User: The target is an inhibitor I9 domain-containing protein from Russulaceae.

Target sequence: MSATGSTIPLHHSYIVVFKKSASDEVINDQAEKVNLNGGTVERKFSSTLLRGFSAEIPNTYLMTLQQSLTQDDSQIDYIEPDSTVTTQMT

Starting nanobody, numbered sequentially like the target: QVQLQESGGGLVQAGDSLRLSCTTSGSLSDLLVVGWFRQAPGEEREFGASILKSGRTDYADSVKGRFTISRDNAKNTVYLQMNSLKAEDTAVYYCAAALDNLGYNTDDSLYWGQGTQVTVSS

Structure prediction before any mutation:
Amino acid sequence: MSATGSTIPLHHSYIVVFKKSASDEVINDQAEKVNLNGGTVERKFSSTLLRGFSAEIPNTYLMTLQQSLTQDDSQIDYIEPDSTVTTQMT
Amino acid sequence: QVQLQESGGGLVQAGDSLRLSCTTSGSLSDLLVVGWFRQAPGEEREFGASILKSGRTDYADSVKGRFTISRDNAKNTVYLQMNSLKAEDTAVYYCAAALDNLGYNTDDSLYWGQGTQVTVSS
């Protein structure tokens, strides 16, 4: 029995946070890579308070990003789930 | 327009604790991130701590372990608990925030408080 619309994309929204030293170009380049690898960038943040973007990211590409965090010169600080996606009633 | 008002600054002695408050004019839930910056005389303003709407916190290395940022949604207030204060913590402390509904946030889109002086005597 096929569910009606419940088979929506196989990935979740994330906030990708960069180190304060990351340039706007680095952030934009990574955001474009997400788009090119099957994701969808939703918001961008280029302030000294928060640097990064939010996006829907396929699981396979998310694993690649998380692996890159182990590099000494990684510009990404951390990645966390965007927990605000489920509470709207109307 | 979001307005931010800091309070709680003052003169303390080294080793003391102090709690700063940043009260917002609107709902705290409308802000993506709120944080504290500080600026000592003759220095550039530097990042101190931040808290995301999700509750995730971040700290500069210079304050990690001594400062704690927290939020109280019912009071629309973000706090900075500063413990084990040192003379080098002397600065004007600024609250800053970014709206949650902007598609692109830069320093030009941040809202800033007017600052509160913290002076730590030795």
């Amino acid at each position: 029995m096929s569910a009606t619309g419940s088979t929506i994309p196989l990935h979740h929204s994330y906030i990708v946070v960069f180190k304060k030293s990351a340039s706007d170009e680095v952030i934009n380049d990574q955001a474009e890579k997400v788009n090119l690898n099957g994701g969808t960038v939703e918001r961008k943040f280029s302030s000294t308070l928060l640097r990064g973007f939010s996006a829907e990211i396929p699981n396979t590409y998310l694993m690649t990003l998380q692996q890159s965090l182990t590099q000494d010169d990684s510009q990404i600080d951390y990645i966390e789930p965007d927990s605000t996606v489920t509470t709207q009633m109307t | 327009q979001v307005q931010l008002q800091e309070s709680g600054g003052g003169l303390v002695q080294a080793g003391d604790s102090l709690r700063l408050s940043c009260t917002t004019s609107g709902s705290l839930s409308d802000l993506l991130v709120v944080g504290w910056f500080r600026q000592a005389p003759g220095e550039e303003r530097e990042f101190g701590a931040s808290i995301l709407k999700s509750g995730r916190t971040d700290y500069a290395d210079s304050v990690k372990g001594r400062f704690t940022i927290s939020r109280d949604n019912a009071k629309n207030t973000v706090y900075l608990q500063m413990n084990s204060l040192k003379a080098e913590d002397t600065a004007v402390y600024y609250c800053a925030a970014a709206l949650d509904n902007l598609g692109y946030n830069t320093d030009d889109s941040l809202y800033w408080g007017q600052g509160t002086q913290v002076t730590v005597s030795s």

Model: All structures and binding effects here are computed predictions, untested by experiment.

User: Should I prioritize L52Q/D100S when choosing which binders to make?

Model: No, predicted binding falls. In CDR2, L52 grazes the target's L50, Y78 and E80, whereas Q52 hydrogen bonds to Y78. In CDR3, S100 keeps the backbone hydrogen bond to target R43 but lacks the charge for D100's salt bridge. Either edit could be responsible, and the starting design remains the incumbent.

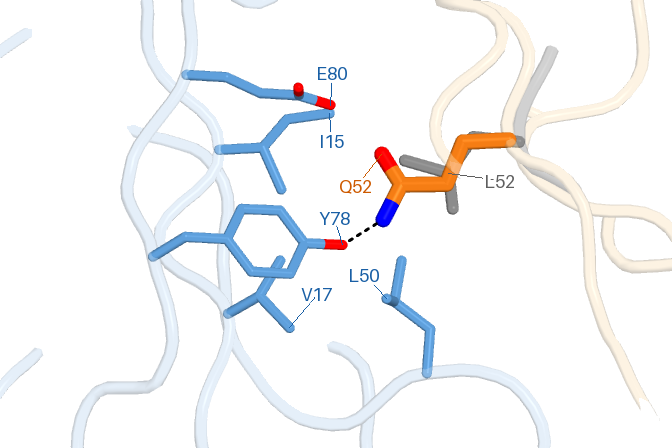
L52Q beside target L50, Y78 and E80, with the old side chain gray, the new one orange and target residues blue. Throughout, dashed lines are the polar contacts of just the one model drawn; only those that persist from model to model count as bonds in the text.

User: Does the L99P/G103L variant bind more tightly than the incumbent?

Model: Yes, it is predicted to bind more tightly, and both edits carry forward. Position 99 has no lasting target contact before or after, and L103 keeps glycine's backbone pairing with target K44. Binder N105 gains a hydrogen bond to target S46, while Y104 loses one. These contacts hardly explain the gain, though both edits may stiffen CDR3.

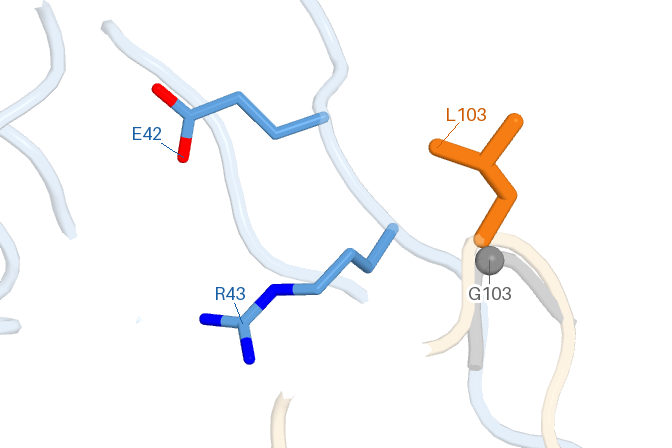
G103L near target E42 and R43.

User: Rank R56S against the incumbent: which binds more strongly?

Model: The variant appears stronger in the model and becomes the incumbent. Serine at this CDR2 position still rests against target Y78, as arginine does, and adds a hydrogen bond to E80. A short hydroxyl side chain seems well placed to reach that carboxylate.

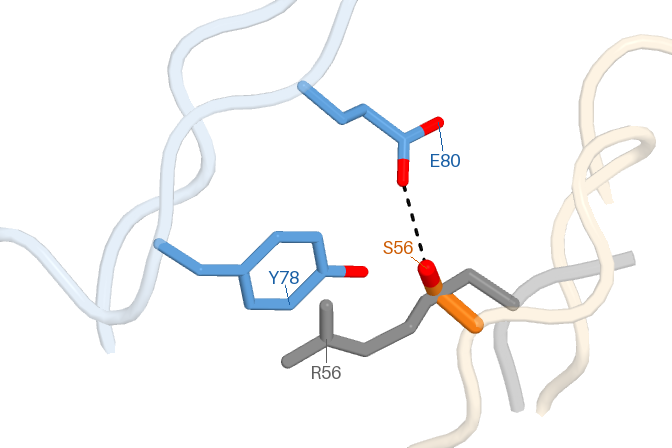
R56S beside target Y78 and E80.

User: With K53Y, does the binder become less sticky toward the target?

Model: Yes, it is predicted to be less sticky. In CDR2, K53 hydrogen bonds to target T84, whereas tyrosine lies against S83 and T84. The salt bridge from binder D100 to R43 also disappears. The new packing apparently fails to repay those polar losses, so K53 stays.

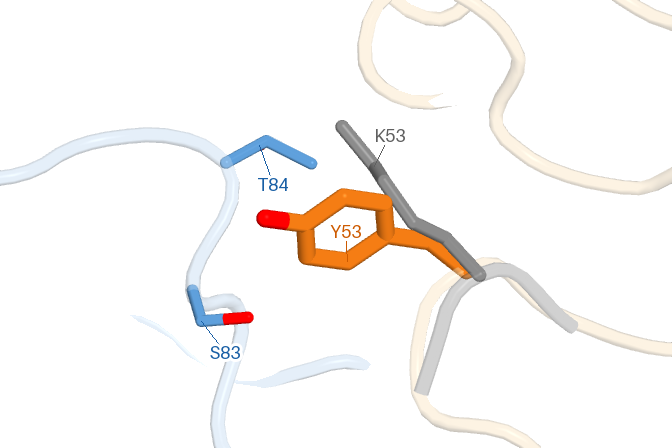
K53Y beside target S83 and T84.

User: Does S54N/A96Y improve complementarity at the interface?

Model: No, predicted binding worsens sharply, and no reliable pose emerges. In the incumbent, S54 in CDR2 hydrogen bonds to target E80, and A96 in CDR3 just brushes L49. Asparagine might disturb that bond or tyrosine might crowd L49, but neither can be checked without a pose.

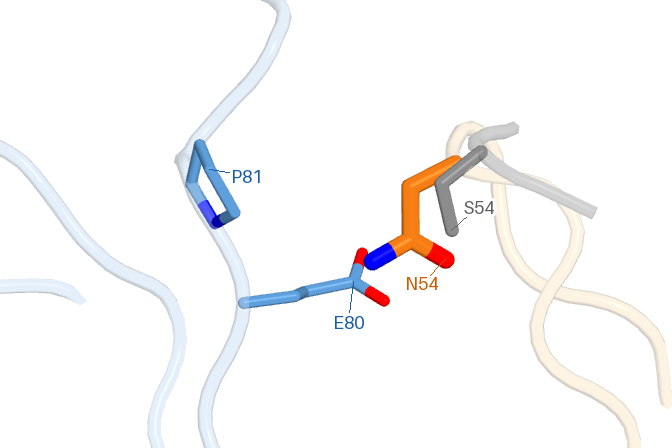
S54N near target E80 and P81, with the variant overlaid on the earlier pose.

User: Should L32D/N105T be a priority?

Model: No, binding is expected to fall. In CDR1, L32 packs against target F45 and L50. Aspartate keeps F45, loses L50 and forms a salt bridge with R43, while binder D100 loses its own. T105 retains the backbone pairing with target K44 and S46 and the F45 contact, but drops the extra bond to S46. Putting charge beside a hydrophobic patch is one plausible cost.

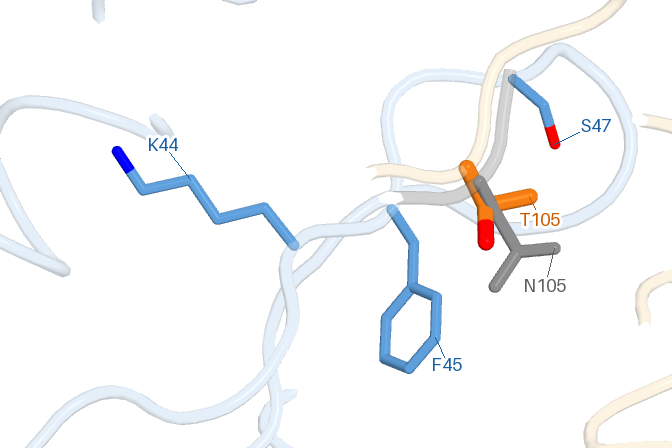
N105T beside target K44, F45 and S47.

User: Does D58W/N105A bind more tightly than the incumbent?

Model: No, far less tightly, by prediction. In CDR2, D58 forms a salt bridge with target K20, though it sits near the like-charged D77. Tryptophan touches both and hydrogen bonds to D77, but gives up the bridge. A105 keeps the backbone pairing yet loses the F45 packing and the extra S46 bond. Either position could account for the drop.

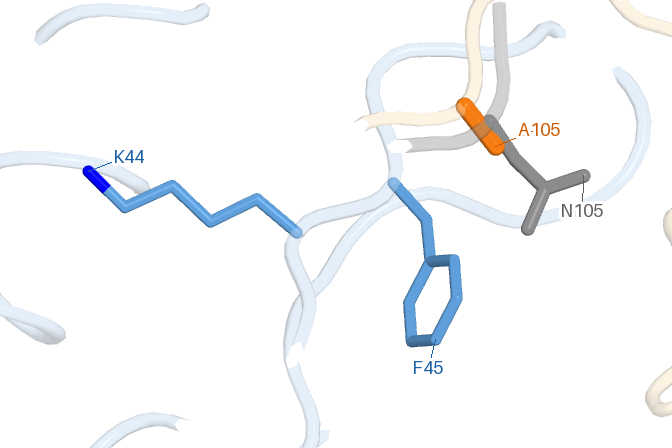
N105A beside target K44 and F45.

User: Which ranks higher, L52E/S56G or the incumbent?

Model: The incumbent is predicted to bind much more strongly. E52 packs and hydrogen bonds with target Y78, but brings negative charge near E80. G56 has no hydroxyl for E80 and only skims Y78. Binder S54 loses its E80 bond too, so both serine links are gone, a likely source of the loss.

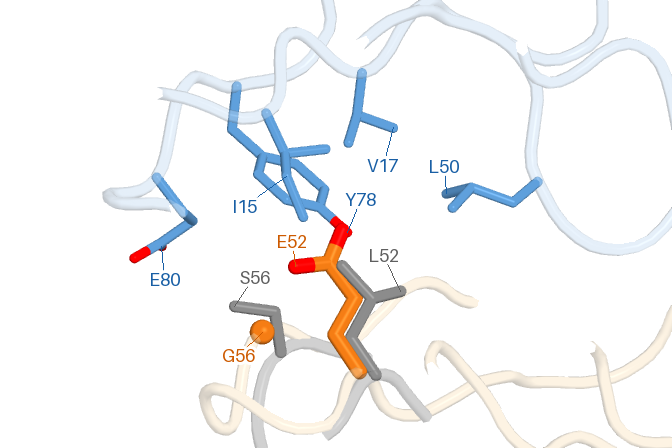
L52E/S56G near target V17, L50, Y78 and E80.

User: Does S56I make the binder less sticky?

Model: Yes, less sticky in the model. Isoleucine preserves the contact with target Y78 but cannot hydrogen bond to E80. Arginine, isoleucine and serine all reach Y78, so serine's advantage probably comes from its bond to E80.

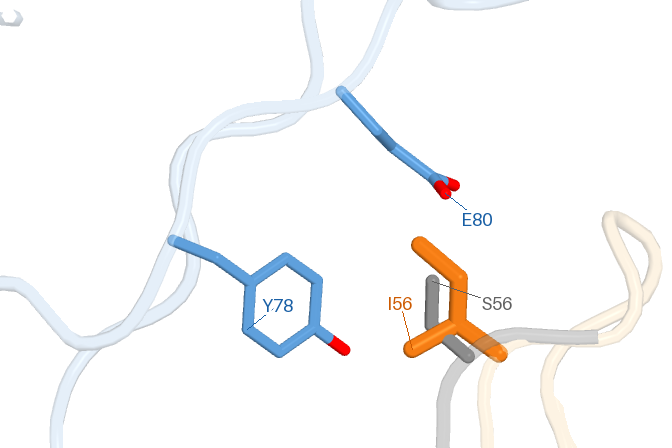
S56I beside target Y78 and E80.

User: Does S50D give a better fit to the target?

Model: No, computed binding is much worse. Binder S50, in CDR2, lightly touches target K20 and L49. Aspartate gains a salt bridge to K20 but also presses against L49. Burying a carboxylate beside leucine may cost more than the bridge returns, especially with binder D58 already pairing with K20.

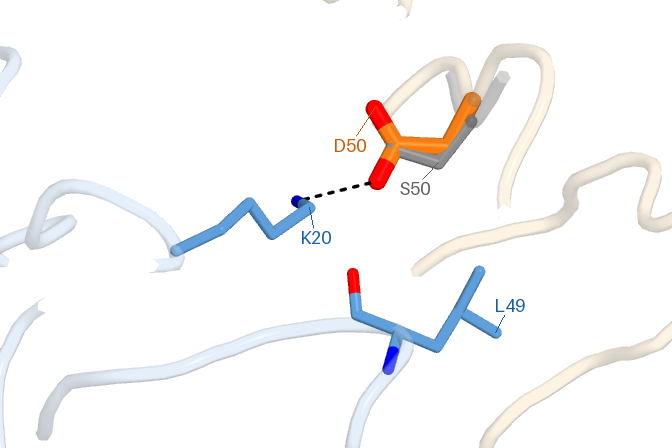
S50D beside target K20 and L49.

User: Should I put G35N/L52P high on my list?

Model: No, predicted binding falls steeply. In CDR1, N35 packs against target L49, which glycine only grazes, and P52 contacts Y78. The pose shifts: binder L32 trades F45 for I15, and S56 loses both Y78 and E80. Added bulk at 35 or a proline-distorted CDR2 could be displacing the binder.

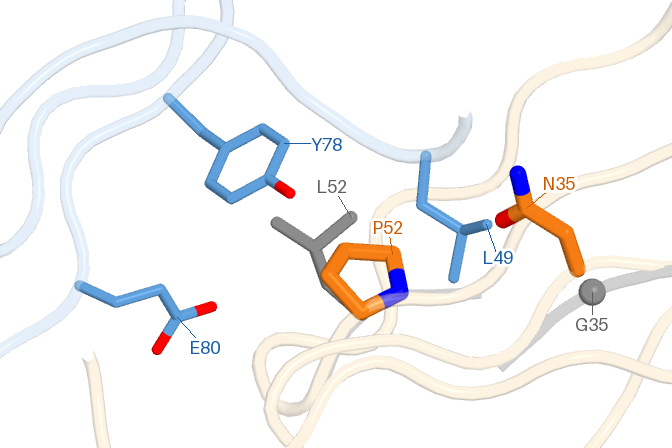
G35N/L52P near target L49, Y78 and E80, with the old binder overlaid on the new pose.

User: Does A96I/A98Y hold the target more tightly than the incumbent does?

Model: No, its modelled grip is far weaker. Both CDR3 alanines sit just within reach of target L49. I96 packs against it, while Y98 contacts F45, L49 and L50 and hydrogen bonds to S47. However, binder D100 and L103 lose their backbone bonds to R43 and K44, and L32 loses L50. The bulk seems to pry CDR3 from the target strand.

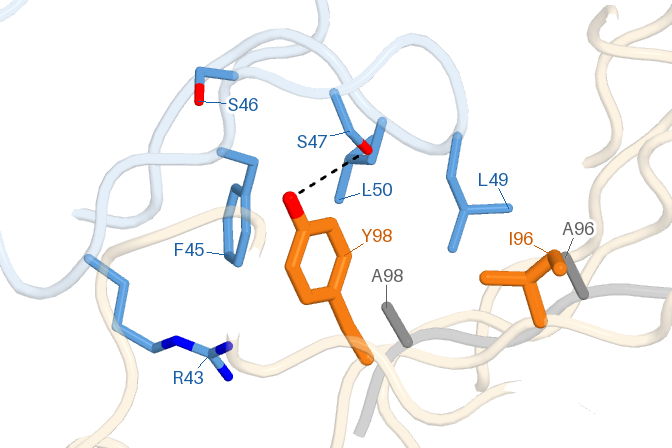
A96I/A98Y near target F45, S47, L49 and L50.

User: How does V33Y/N105W rank against the incumbent?

Model: The incumbent is far stronger in the prediction, and the variant has no dependable pose. V33 in CDR1 normally nestles against target L49 and L50, while N105 lies against F45. Large rings may not fit this close-packed region, though neither edit is tested alone.

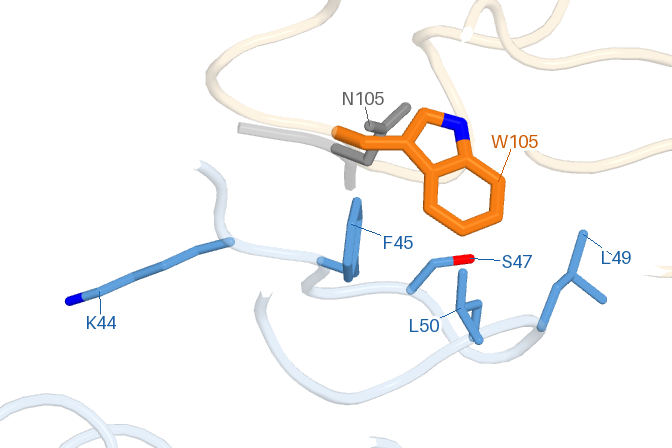
N105W near target F45, L49 and L50.

User: With L52A, does the binder lose stickiness?

Model: Yes, it is expected to lose a great deal. Leucine only brushes target V17, L50, Y78 and E80. Alanine contacts Y78, but binder S56 loses its hold on Y78 and E80, and new contacts elsewhere do not compensate. This lone edit suggests that L52 helps position CDR2 despite its light contacts.

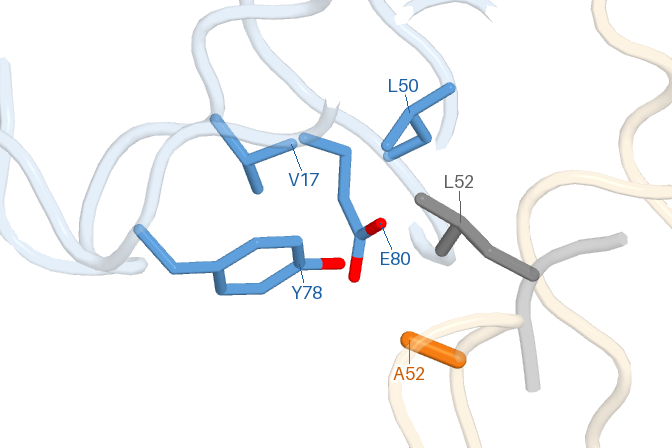
L52A near target V17, L50, Y78 and E80.

User: Does G35Q/L52G improve complementarity?

Model: No, predicted binding is far worse, with no trustworthy pose. Glutamine adds bulk where G35 approaches target L49, and glycine removes the leucine near Y78. The L52A result suggests that shrinking 52 could suffice, so glutamine's share is unclear.

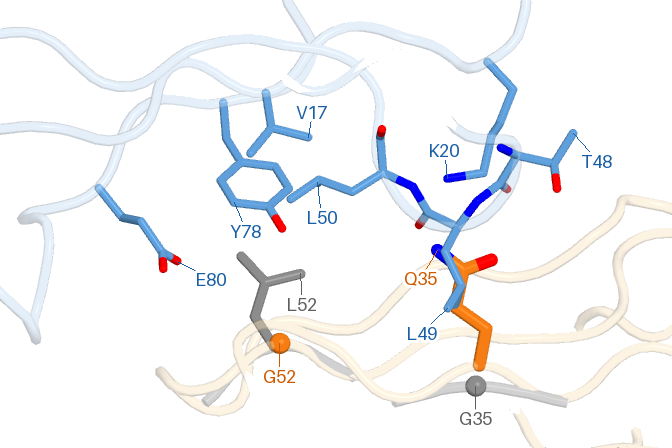
G35Q/L52G near target L49, L50 and Y78, with the variant overlaid on the earlier pose.

User: Is G35L/D58T worth prioritizing?

Model: No, computed binding drops greatly, and the binder's placement is uncertain. Threonine cannot reproduce D58's salt bridge with target K20, and leucine may crowd L49. Polar and hydrophobic replacements for G35 both fare badly, hinting at limited space, although each comes with another edit.

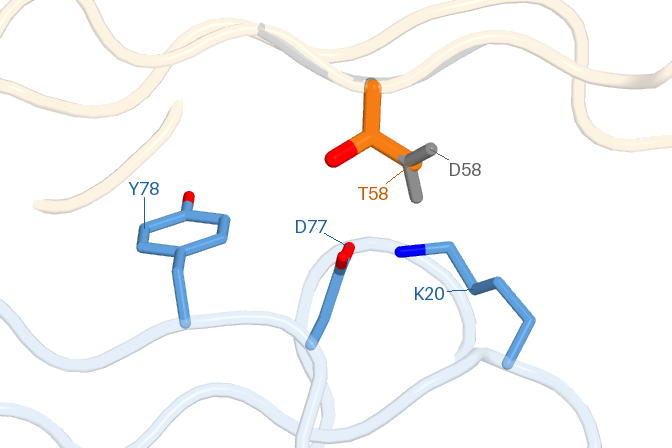
D58T near target K20, D77 and Y78, with the variant overlaid on the earlier pose.

User: Is D100W/L110I a tighter binder than the incumbent?

Model: No, it is predicted to bind less tightly. W100 keeps the backbone bond to target R43 but loses the salt bridge, and packing replaces a hydrogen bond at T84. Later in CDR3, I110 keeps leucine's contact with target L49 but loses S47. As with D100S, the missing charge is a plausible cause, but it is not isolated.

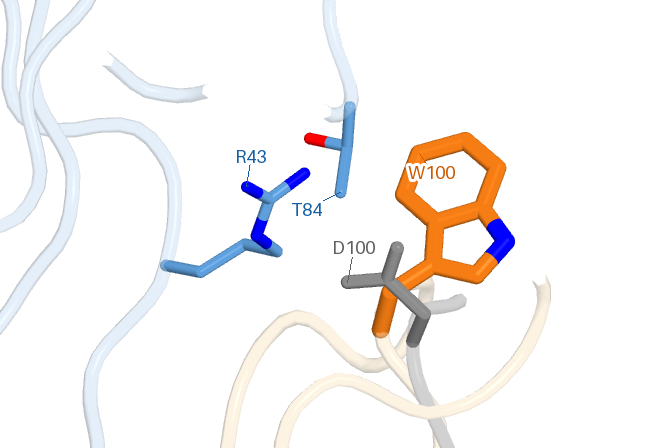
D100W beside target R43 and T84.

User: Rank N105L/S109D against the incumbent: which is stronger?

Model: The variant appears stronger in the model, and both edits carry forward. L105 keeps the backbone pairing with target K44 and S46 and, although the extra S46 bond goes, packs against S47 as well as F45. Binder D107 gains a hydrogen bond to S47. Position 109 in CDR3 makes no lasting contact either way. Leucine plausibly suits the F45 ring, but D109 may contribute indirectly.

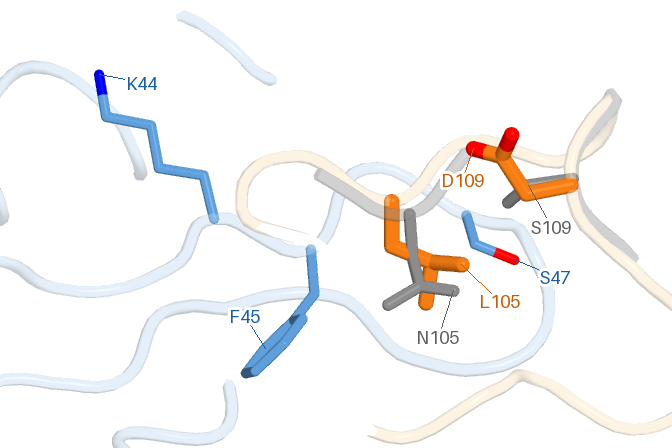
N105L/S109D near target K44, F45 and S47.

User: Does L52Y/D107N leave the binder less sticky?

Model: Yes, much less sticky, by prediction. Y52 packs against target V17, L50 and Y78, which leucine only brushes. In CDR3, N107 keeps the packing on target S47 and T48 and the hydrogen bonds to T48, but loses the bond to S47. The contacts do not readily explain so large a drop; crowding at 52 or the lost charge might.

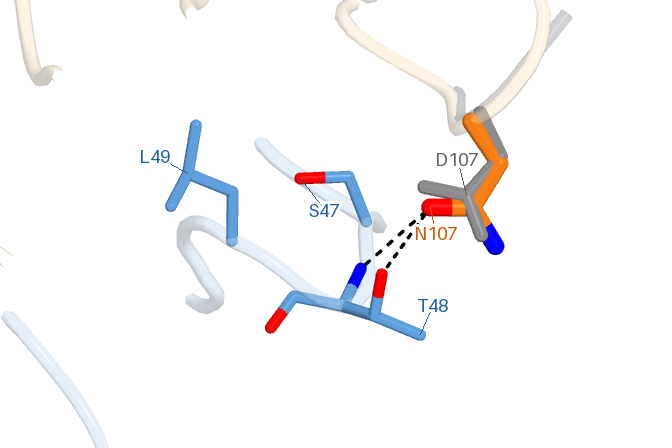
D107N beside target S47, T48 and L49.

User: Which design comes out best, and what does this target want?

Model: The best carries R56S/L99P/G103L/N105L/S109D and is predicted to bind far better than the start.

Final sequence: QVQLQESGGGLVQAGDSLRLSCTTSGSLSDLLVVGWFRQAPGEEREFGASILKSGSTDYADSVKGRFTISRDNAKNTVYLQMNSLKAEDTAVYYCAAAPDNLLYLTDDDLYWGQGTQVTVSS

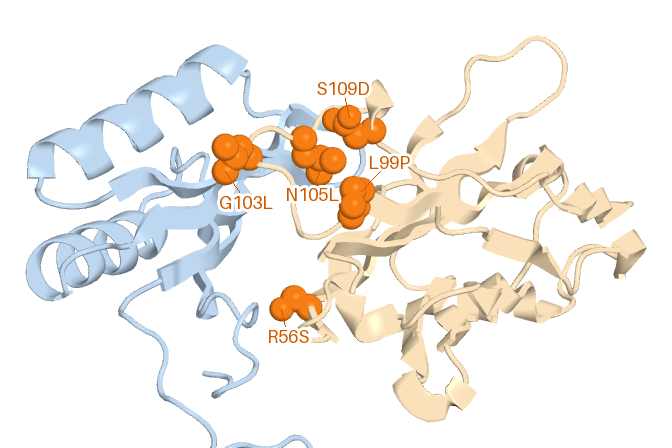
The final complex, with the target pale blue, the binder pale orange and side chains that differ from the start as orange spheres.

The predictions favor a CDR3 that runs along target R43 to S47, with backbone pairing from binder 103 and 105, both leucine in the best design. Aspartate at 100 meets R43, and aspartate at 107 bonds to S47 and T48. The target's hydrophobic F45, L49 and L50 are covered by binder L32, V33, L105, L110 and framework F37.

In CDR2, the models favor serines at 54 and 56 for target E80, aspartate at 58 for K20, lysine at 53 and leucine at 52. They disfavor aspartate at 50 and, on evidence from paired edits, extra bulk at 33, 35, 96 and 98 or charge at 32. Added contacts seem of little value when they displace the backbone pairing or the bonds to E80.